Design review of a minibinder against a transposase

The target was a transposase, possibly a single domain of it, with this sequence: MIRIDEIWLSTQPMDMRAGTDTALAQVLKAFGCVKPHCAYLFCNKRGHRMKVLVHDGLGIWLCARRLEQGKFHWAKIHQGETMSISVEQLQALIQGLAWQRIGQSQVVNML

The starting design was a 69-residue minibinder: HRRIAERFIRMFEGFLRAFRKRPGSPSDIKLAKKAITFAKNLRAQKSASPEDYIQLRLYVRALRALLKQ

The predicted pose of the binder on its target:
């Protein structure tokens, strides 16, 4: 379907009324570029709505997602203004699950 | 590609001037400055890729949308 090579998350809230070009502006403000095959993730202040902006090599997609119950476990500003996440982390994030420890190695004492 | 980059530099400088004339637009000013920097770096590059031209056009779309607000 859509090939995504990198997934980026911004800790800055987005107004969920943003249209595609307004969302594009916020991506450029946060990341400085919109790379082909990259997804860019934003959440509202309340934490129950998110948008994903995707460049698929030909155009821009803007996808909106709302949780009917619960909130997205969004990264906080003290973790950085932006961060890269894995597909596995994204899959947990969009379900409203804890995701930040996914794929991290445990500290191995004695080695 | 240098001539194309120079045309975009002038265009983005126009957006910067327009944003400076309106109150409450510091992030818009920063974006216009980022666009100018990108176009200047493109002018200095040995060659330009199709992705570079796509990026220039994305900056234009974003700056136009912000100016209309």
């Amino acid at each position: 379907m859509i090939r995504i090579d990198e997934i980026w998350l911004s800790t800055q809230p987005m107004d969920m009324r943003a249209g595609t070009d307004t969302a594009l502006a916020q991506v450029l403000k946060a990341f400085g570029c919109v790379k082909p095959h990259c997804a860019y993730l934003f959440c509202n202040k309340r934490g129950h709505r998110m948008k994903v902006l995707v460049h698929d090599g030909l155009g821009i997609w803007l996808c909106a997602r709302r949780l009917e119950q619960g909130k997205f476990h969004w990264a906080k500003i003290h973790q950085g203004e932006t961060m890269s996440i894995s597909v596995e982390q994204l899959q947990a994030l969009i379900q409203g699950l804890a995701w930040q420890r996914i794929g991290q190695s445990q500290v191995v004492n004695m080695l | 590609h240098r001539r194309i980059a120079e045309r975009f530099i002038r265009m983005f400088e126009g957006f910067l001037r327009a944003f400076r004339k309106r109150p409450g637009s510091p992030s818009d000013i920063k974006l216009a400055k980022k666009a100018i920097t990108f176009a200047k770096n493109l002018r200095a590059q040995k060659s330009a890729s199709p992705e570079d031209y796509i990026q220039l056009r994305l900056y234009v779309r974003a700056l136009r949308a912000l100016l209309k607000q």

All structures, and all verdicts on whether a mutation strengthened, weakened or maintained binding, were computed rather than measured.

The first design combined L58Y and A62N in the binder's third helix, where Leu58 had rested against the target's Leu24 and Val34, and Ala62 against its Leu24 and Ala25. The pair was predicted to be severely damaging. No reliable bound structure emerged, so there were no new contacts to inspect. Larger, more polar side chains may have fitted poorly on this hydrophobic patch, though neither mutation could be blamed alone.

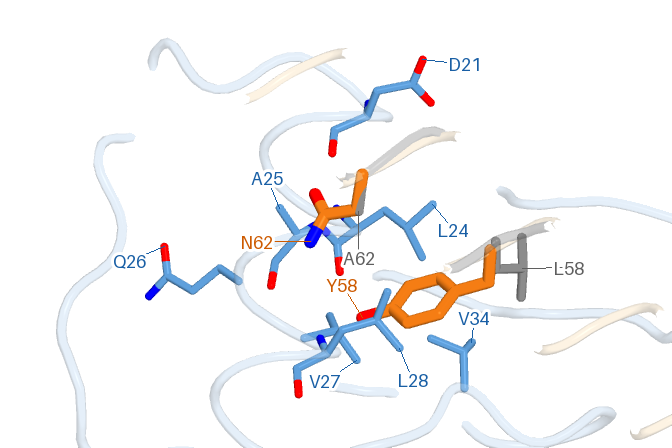
L58Y and A62N laid onto the parent's pose near target Leu24, Ala25 and Val34, with old side chains in gray, new ones in orange and target residues in blue. Here and below, any dashes link polar atoms that lie close in one sampled model; only those that persist from model to model count as bonds in the text.

S27N and L31Y came next, in the second helix. Ser27 had hydrogen-bonded to the target's Lys29, and Leu31 had lain against both that lysine and target Leu28. By the score, this design was far inferior to the parent sequence. Asn27 only grazed Lys29, and Tyr31 kept Leu28 alone. Binder Ala62 gained contact with Leu28, but binder Lys34 and Gln55 lost their hydrogen bonds to the target backbone. A looser hold around Lys29 was a plausible cause.

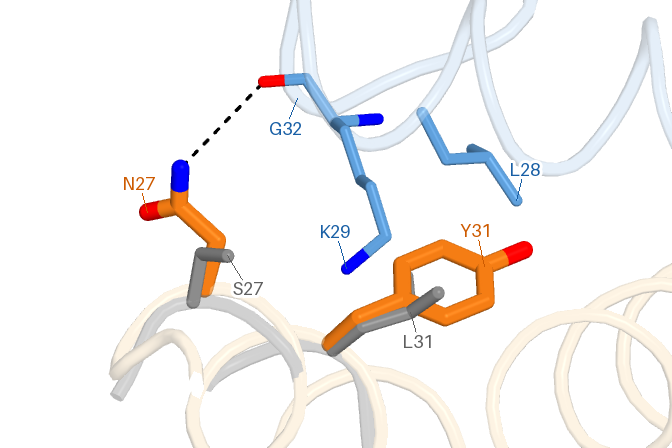
S27N and L31Y near target Leu28, Lys29 and Gly32, with the old binder laid onto the new pose.

D52E lengthened an acidic residue of the third helix that had no stable contact with the target. It was predicted to be tolerated, with no clear gain, and was not kept. Glu52 made no lasting contact either, so preserving the charge away from the interface probably changed little.

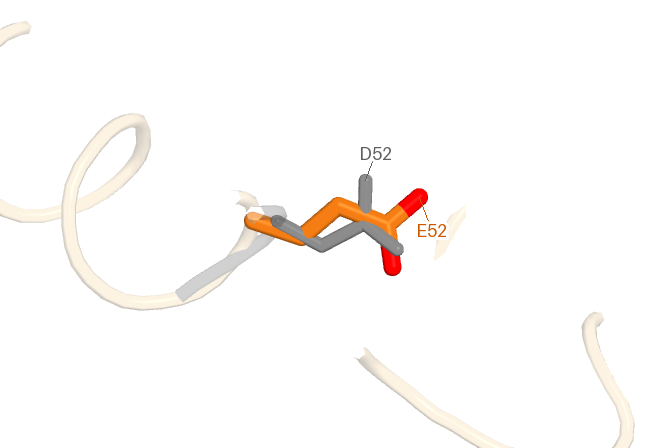
D52E, with no target residue near enough to be drawn.

S27D placed a negative charge where the binder's serine had touched and hydrogen-bonded to target Lys29. The result was inferior by the score. Asp27 still leaned on the lysine, as binder Lys34 now did, but the hydrogen bond disappeared and no salt bridge replaced it. Since asparagine had also lost this bond, the geometry of the small hydroxyl seemed to matter more than an opposite charge.

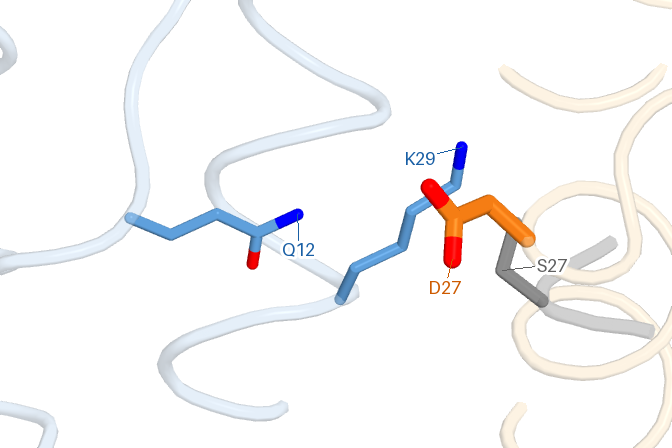
S27D beside target Gln12 and Lys29.

In the third helix, E51Q removed the charge from a glutamate that only brushed target Pro36. The design came out about level with the parent sequence, which stayed in place. Gln51 settled more fully against Pro36, but this closer contact apparently added little.

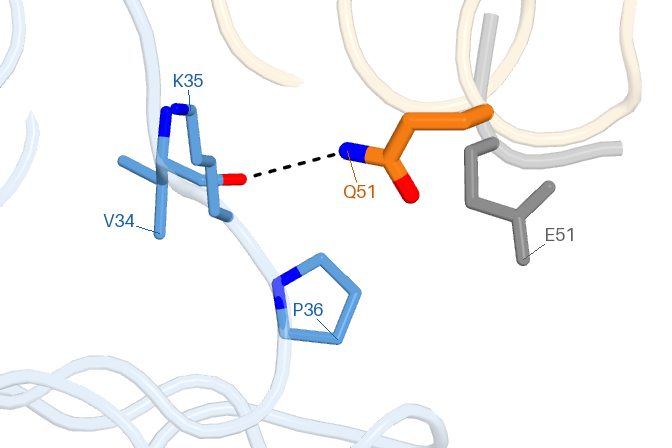
E51Q with target Val34, Lys35 and Pro36.

K34W put a bulky aromatic side chain into the second helix, where Lys34 had donated a hydrogen bond to the backbone of target Lys29. The mutation was predicted to be tolerated but was not adopted. Trp34 lay against target Gly32, while binder Gln55 and Leu58 lost their contacts with target Val34. The gain and the losses may have roughly cancelled.

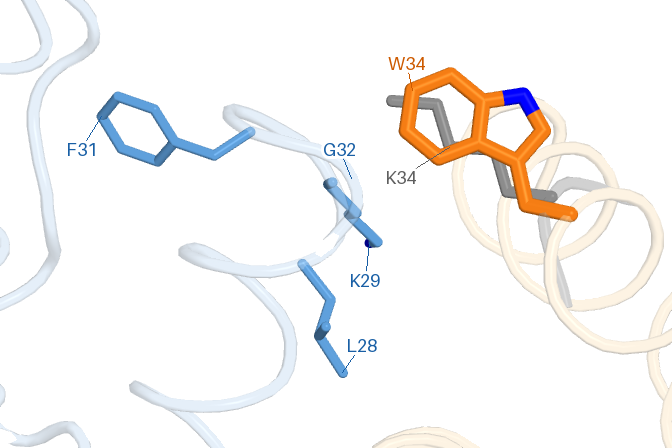
K34W near target Leu28, Lys29, Phe31 and Gly32.

Another design paired L31R with A65N. The binder's Leu31 had covered target Leu28 and Lys29, and its Ala65, in the third helix, had sat against target Asp21. The combination was far inferior by the score, and the complex could not be modelled with confidence. Arginine might have been repelled by Lys29, or asparagine might have crowded Asp21, but both ideas remained conjecture.

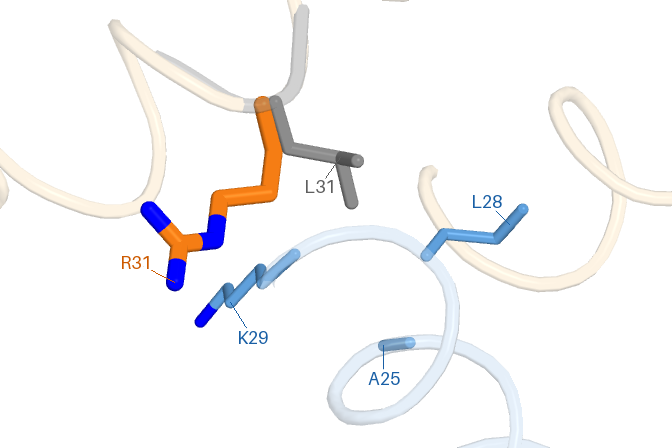
L31R laid onto the parent's pose, near target Ala25, Leu28 and Lys29.

P50R replaced a proline near the beginning of the third helix that had made no persistent contact with the target. It was predicted to be advantageous, and this design became the parent sequence. Arg50 formed a hydrogen bond with the backbone of target Gly57, in a loop. A long side chain with hydrogen-bond donors can reach a carbonyl that proline cannot engage, which likely extended the interface.

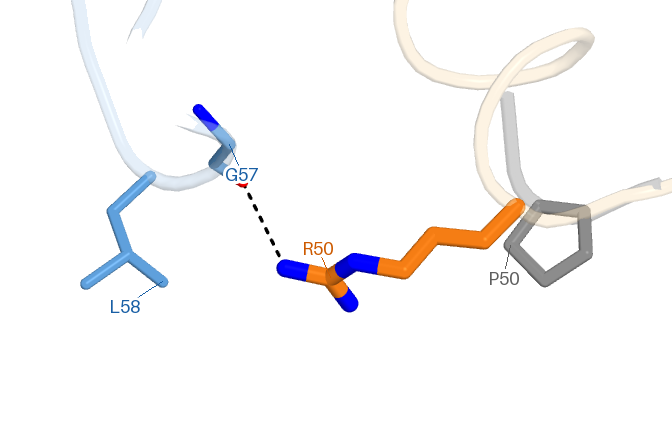
P50R beside target Gly57 and Leu58.

On that background, D28L and E51P were made together. Asp28, in the second helix, had formed a salt bridge with target Lys29, and in this parent Glu51 rested on target Pro36. The predicted effect was very damaging. Neither Leu28 nor Pro51 of the binder held a stable contact, and its Ser27 and Lys34 also let go of Lys29. New contacts elsewhere, with target Leu28, Gly32 and Leu58, did not compensate. Losing the polar network around Lys29 was a likely cause, although the proline may have contributed.

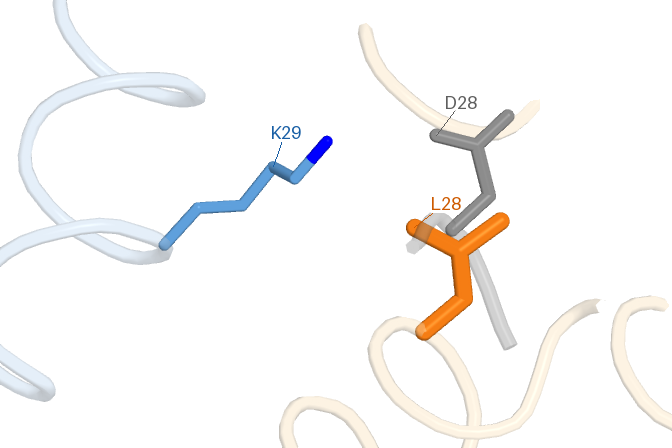
D28L beside target Lys29.

L31F and Y59L changed binder residues that both touched target Leu28. Leu31 had also contacted target Lys29, and Tyr59, in the third helix, had hydrogen-bonded to the backbone of target Gly32. This design scored as inferior to the parent sequence. Phe31 retained the leucine's partners, whereas Leu59 scarcely reached Leu28 and had no hydroxyl to offer. Binder Gln55 picked up a bond to Gly32, but binder Ser27 and Lys34 lost contacts with Lys29. The missing tyrosine looked the likelier cause, though it was not tested separately.

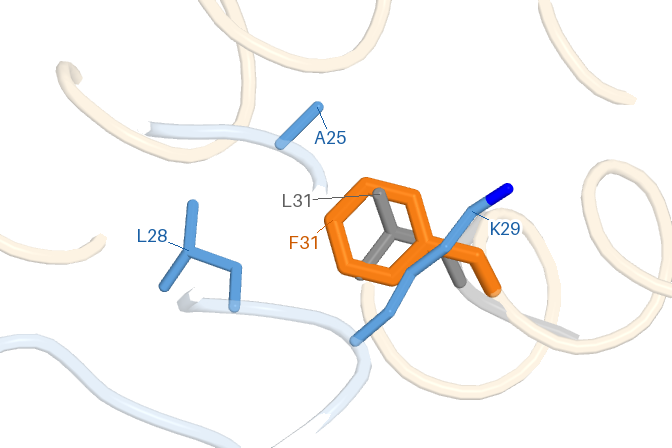
L31F with target Ala25, Leu28 and Lys29.

Q69E made the side chain at the binder's C-terminus acidic, where glutamine had just skimmed target Thr22. The mutation was predicted to be damaging. Glu69 touched Thr22 just as lightly, so the contacts did not explain the result.

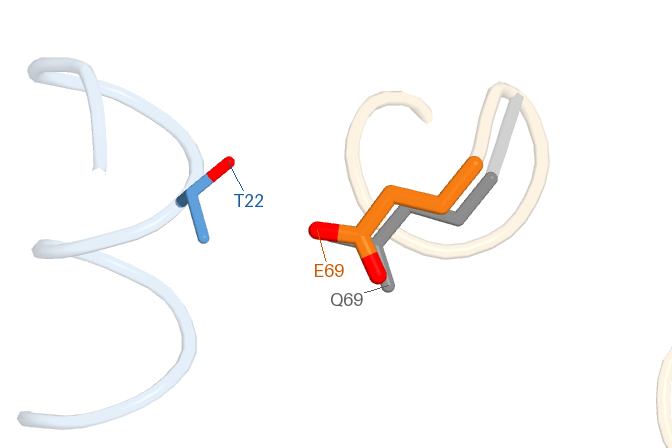
Q69E near target Thr22.

D28E added a methylene group to the binder aspartate that had been paired with target Lys29. By the score it was far inferior. Glu28 formed neither the salt bridge nor any other lasting contact, and binder Ser27 no longer nestled against the lysine. Because the charge was unchanged, the site appeared to depend on exactly where aspartate placed its carboxylate, a reading that also fitted the earlier leucine.

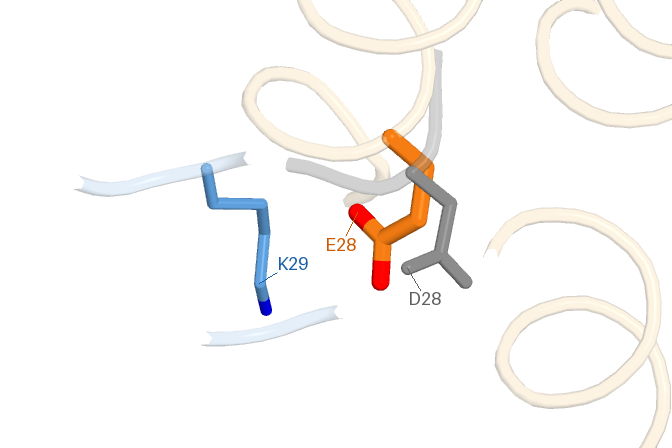
D28E beside target Lys29.

Q55V introduced a small, branched hydrophobic residue into the third helix. Gln55 had touched target Cys33 and hydrogen-bonded to the backbone of target Val34. The design was superior by the score and became the parent sequence, carrying P50R with it. Val55 itself had no stable target contact, but binder Glu51 gained a hydrogen bond to target His55. Meanwhile binder Leu31 and Lys34 lost contacts with target Lys29, and binder Ile54 eased away from His55. The benefit was probably indirect, perhaps a small shift of the helix that favored Glu51.

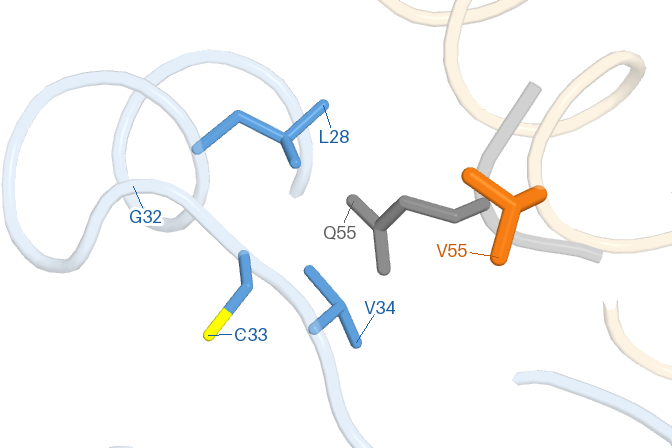
Q55V near target Leu28, Gly32, Cys33 and Val34.

The following design restored the glutamine with V55Q and added V60Y in the same helix. Neither valine had been in steady contact with the target. Together the mutations were predicted to be damaging. Gln55 regained its bond to the backbone of target Val34, and binder Leu31, Leu58 and Tyr59 recovered earlier contacts, while Tyr60 found no partner. Undoing Q55V could have accounted for the decline, though a cost from Tyr60 could not be excluded. A longer list of contacts did not ensure a better prediction.

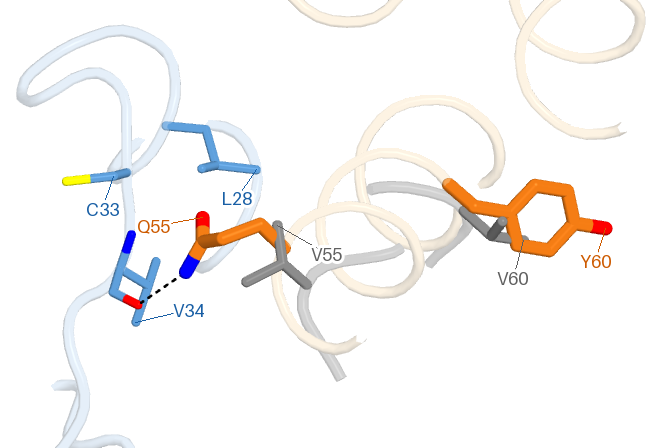
V55Q and V60Y with target Leu28, Cys33 and Val34.

G24S, at a binder loop position with no regular target contact, was then combined with E51Q. By now Glu51 lay against target Pro36 and His55 and was hydrogen-bonded to the histidine. The design was inferior to the parent sequence by the score. Ser24 remained unengaged, Gln51 bonded to the backbone of target Gly57 instead, and binder Tyr59 slipped off target Leu28. E51Q had been neutral earlier, so it may have become costly once there was a His55 bond to lose, although the loop mutation could also have mattered.

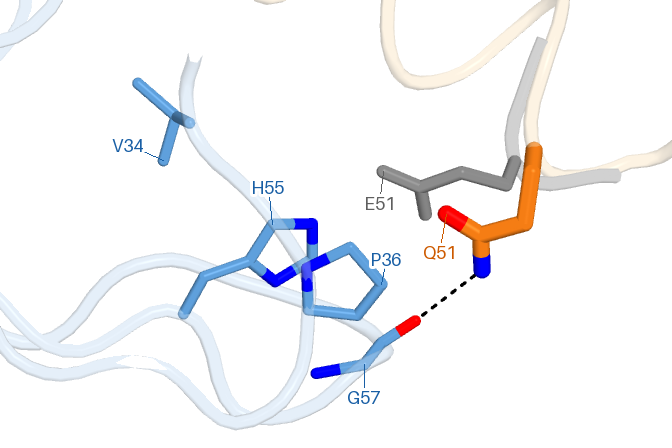
E51Q among target Val34, Pro36, His55 and Gly57.

E51Q was also tried with I54Y, about one helical turn away. Glu51 had the same hold on target Pro36 and His55, while Ile54 had made only glancing contact with target His55, Gly57 and Leu58. This pair was predicted to be strongly damaging. Tyr54 pressed against His55, Gln51 hardly reached it, and the binder's Leu58 lost contact with target Ile60. The large ring may have crowded the site, compounding the loss of the glutamate's hydrogen bond.

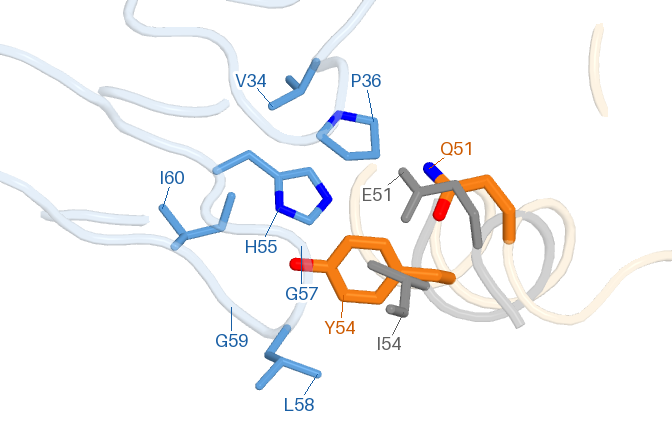
E51Q and I54Y near target Pro36, His55, Gly57, Leu58 and Ile60.

K46A and L58F altered a binder loop and the third helix, respectively. Lys46 had lacked any stable target contact, and Leu58 had been resting on target Leu24 and Ile60. The combination was predicted to be advantageous, and both mutations were kept. Ala46 stayed out of the interface, while Phe58 contacted target Leu24, Val34, His55 and Ile60. The ring probably filled this largely hydrophobic site better, though its effect was not separated from that of K46A. The earlier Tyr58 design might therefore have suffered from its hydroxyl, its Asn62 or its different background more than from ring size.

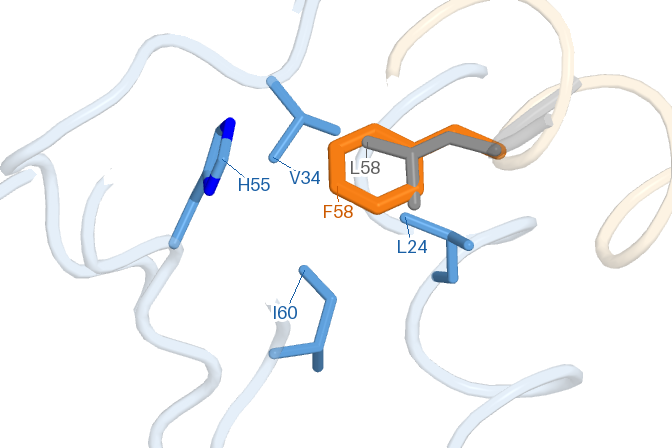
L58F among target Leu24, Val34, His55 and Ile60.

That design, carrying K46A, P50R, Q55V and L58F, was the best overall. It was far superior to the starting design by the score, and its interface was predicted with confidence.

Its sequence was: HRRIAERFIRMFEGFLRAFRKRPGSPSDIKLAKKAITFAKNLRAQASASREDYIVLRFYVRALRALLKQ

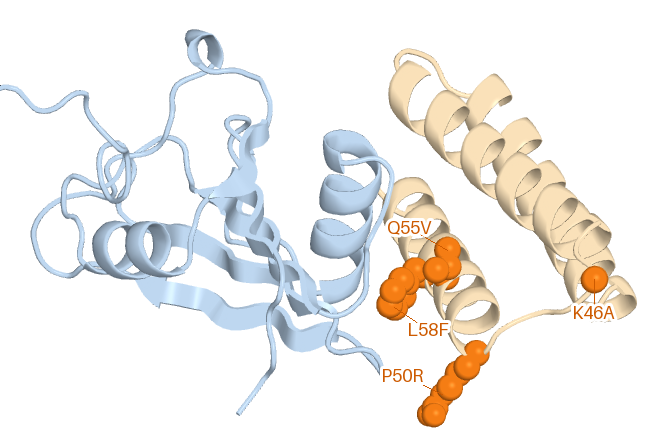
The whole final complex, with the target in pale blue, the binder in pale orange and side chains that differ from the start as orange spheres.

Taken together, the predictions favored a binder that met target Lys29 with short, precisely placed polar side chains: Ser27 for a hydrogen bond and Asp28 for a salt bridge. Alongside these they favored hydrophobic cover, with binder Leu31 and Tyr59 on target Leu28, and Phe58 in the site formed by target Leu24, Val34, His55 and Ile60. The best design kept the small Ala62 against target Leu24 and Ala25, and Ala65 against target Asp21. Its Arg61 formed a salt bridge with Asp21, and its Leu66 covered target Ala25 and Lys29, but neither position was varied.

Near the start of the binder's third helix, the predictions favored Glu51 bonded to target His55, valine over glutamine at position 55, and arginine over proline at position 50, although the arginine's backbone bond was not among the final contacts. They disfavored lengthening Asp28 or putting an acid at binder position 27 or 69. On the weaker evidence of paired mutations, they also argued against arginine or tyrosine at binder position 31, asparagine in place of Ala62 or Ala65, a bulky ring at position 54, and giving up Tyr59.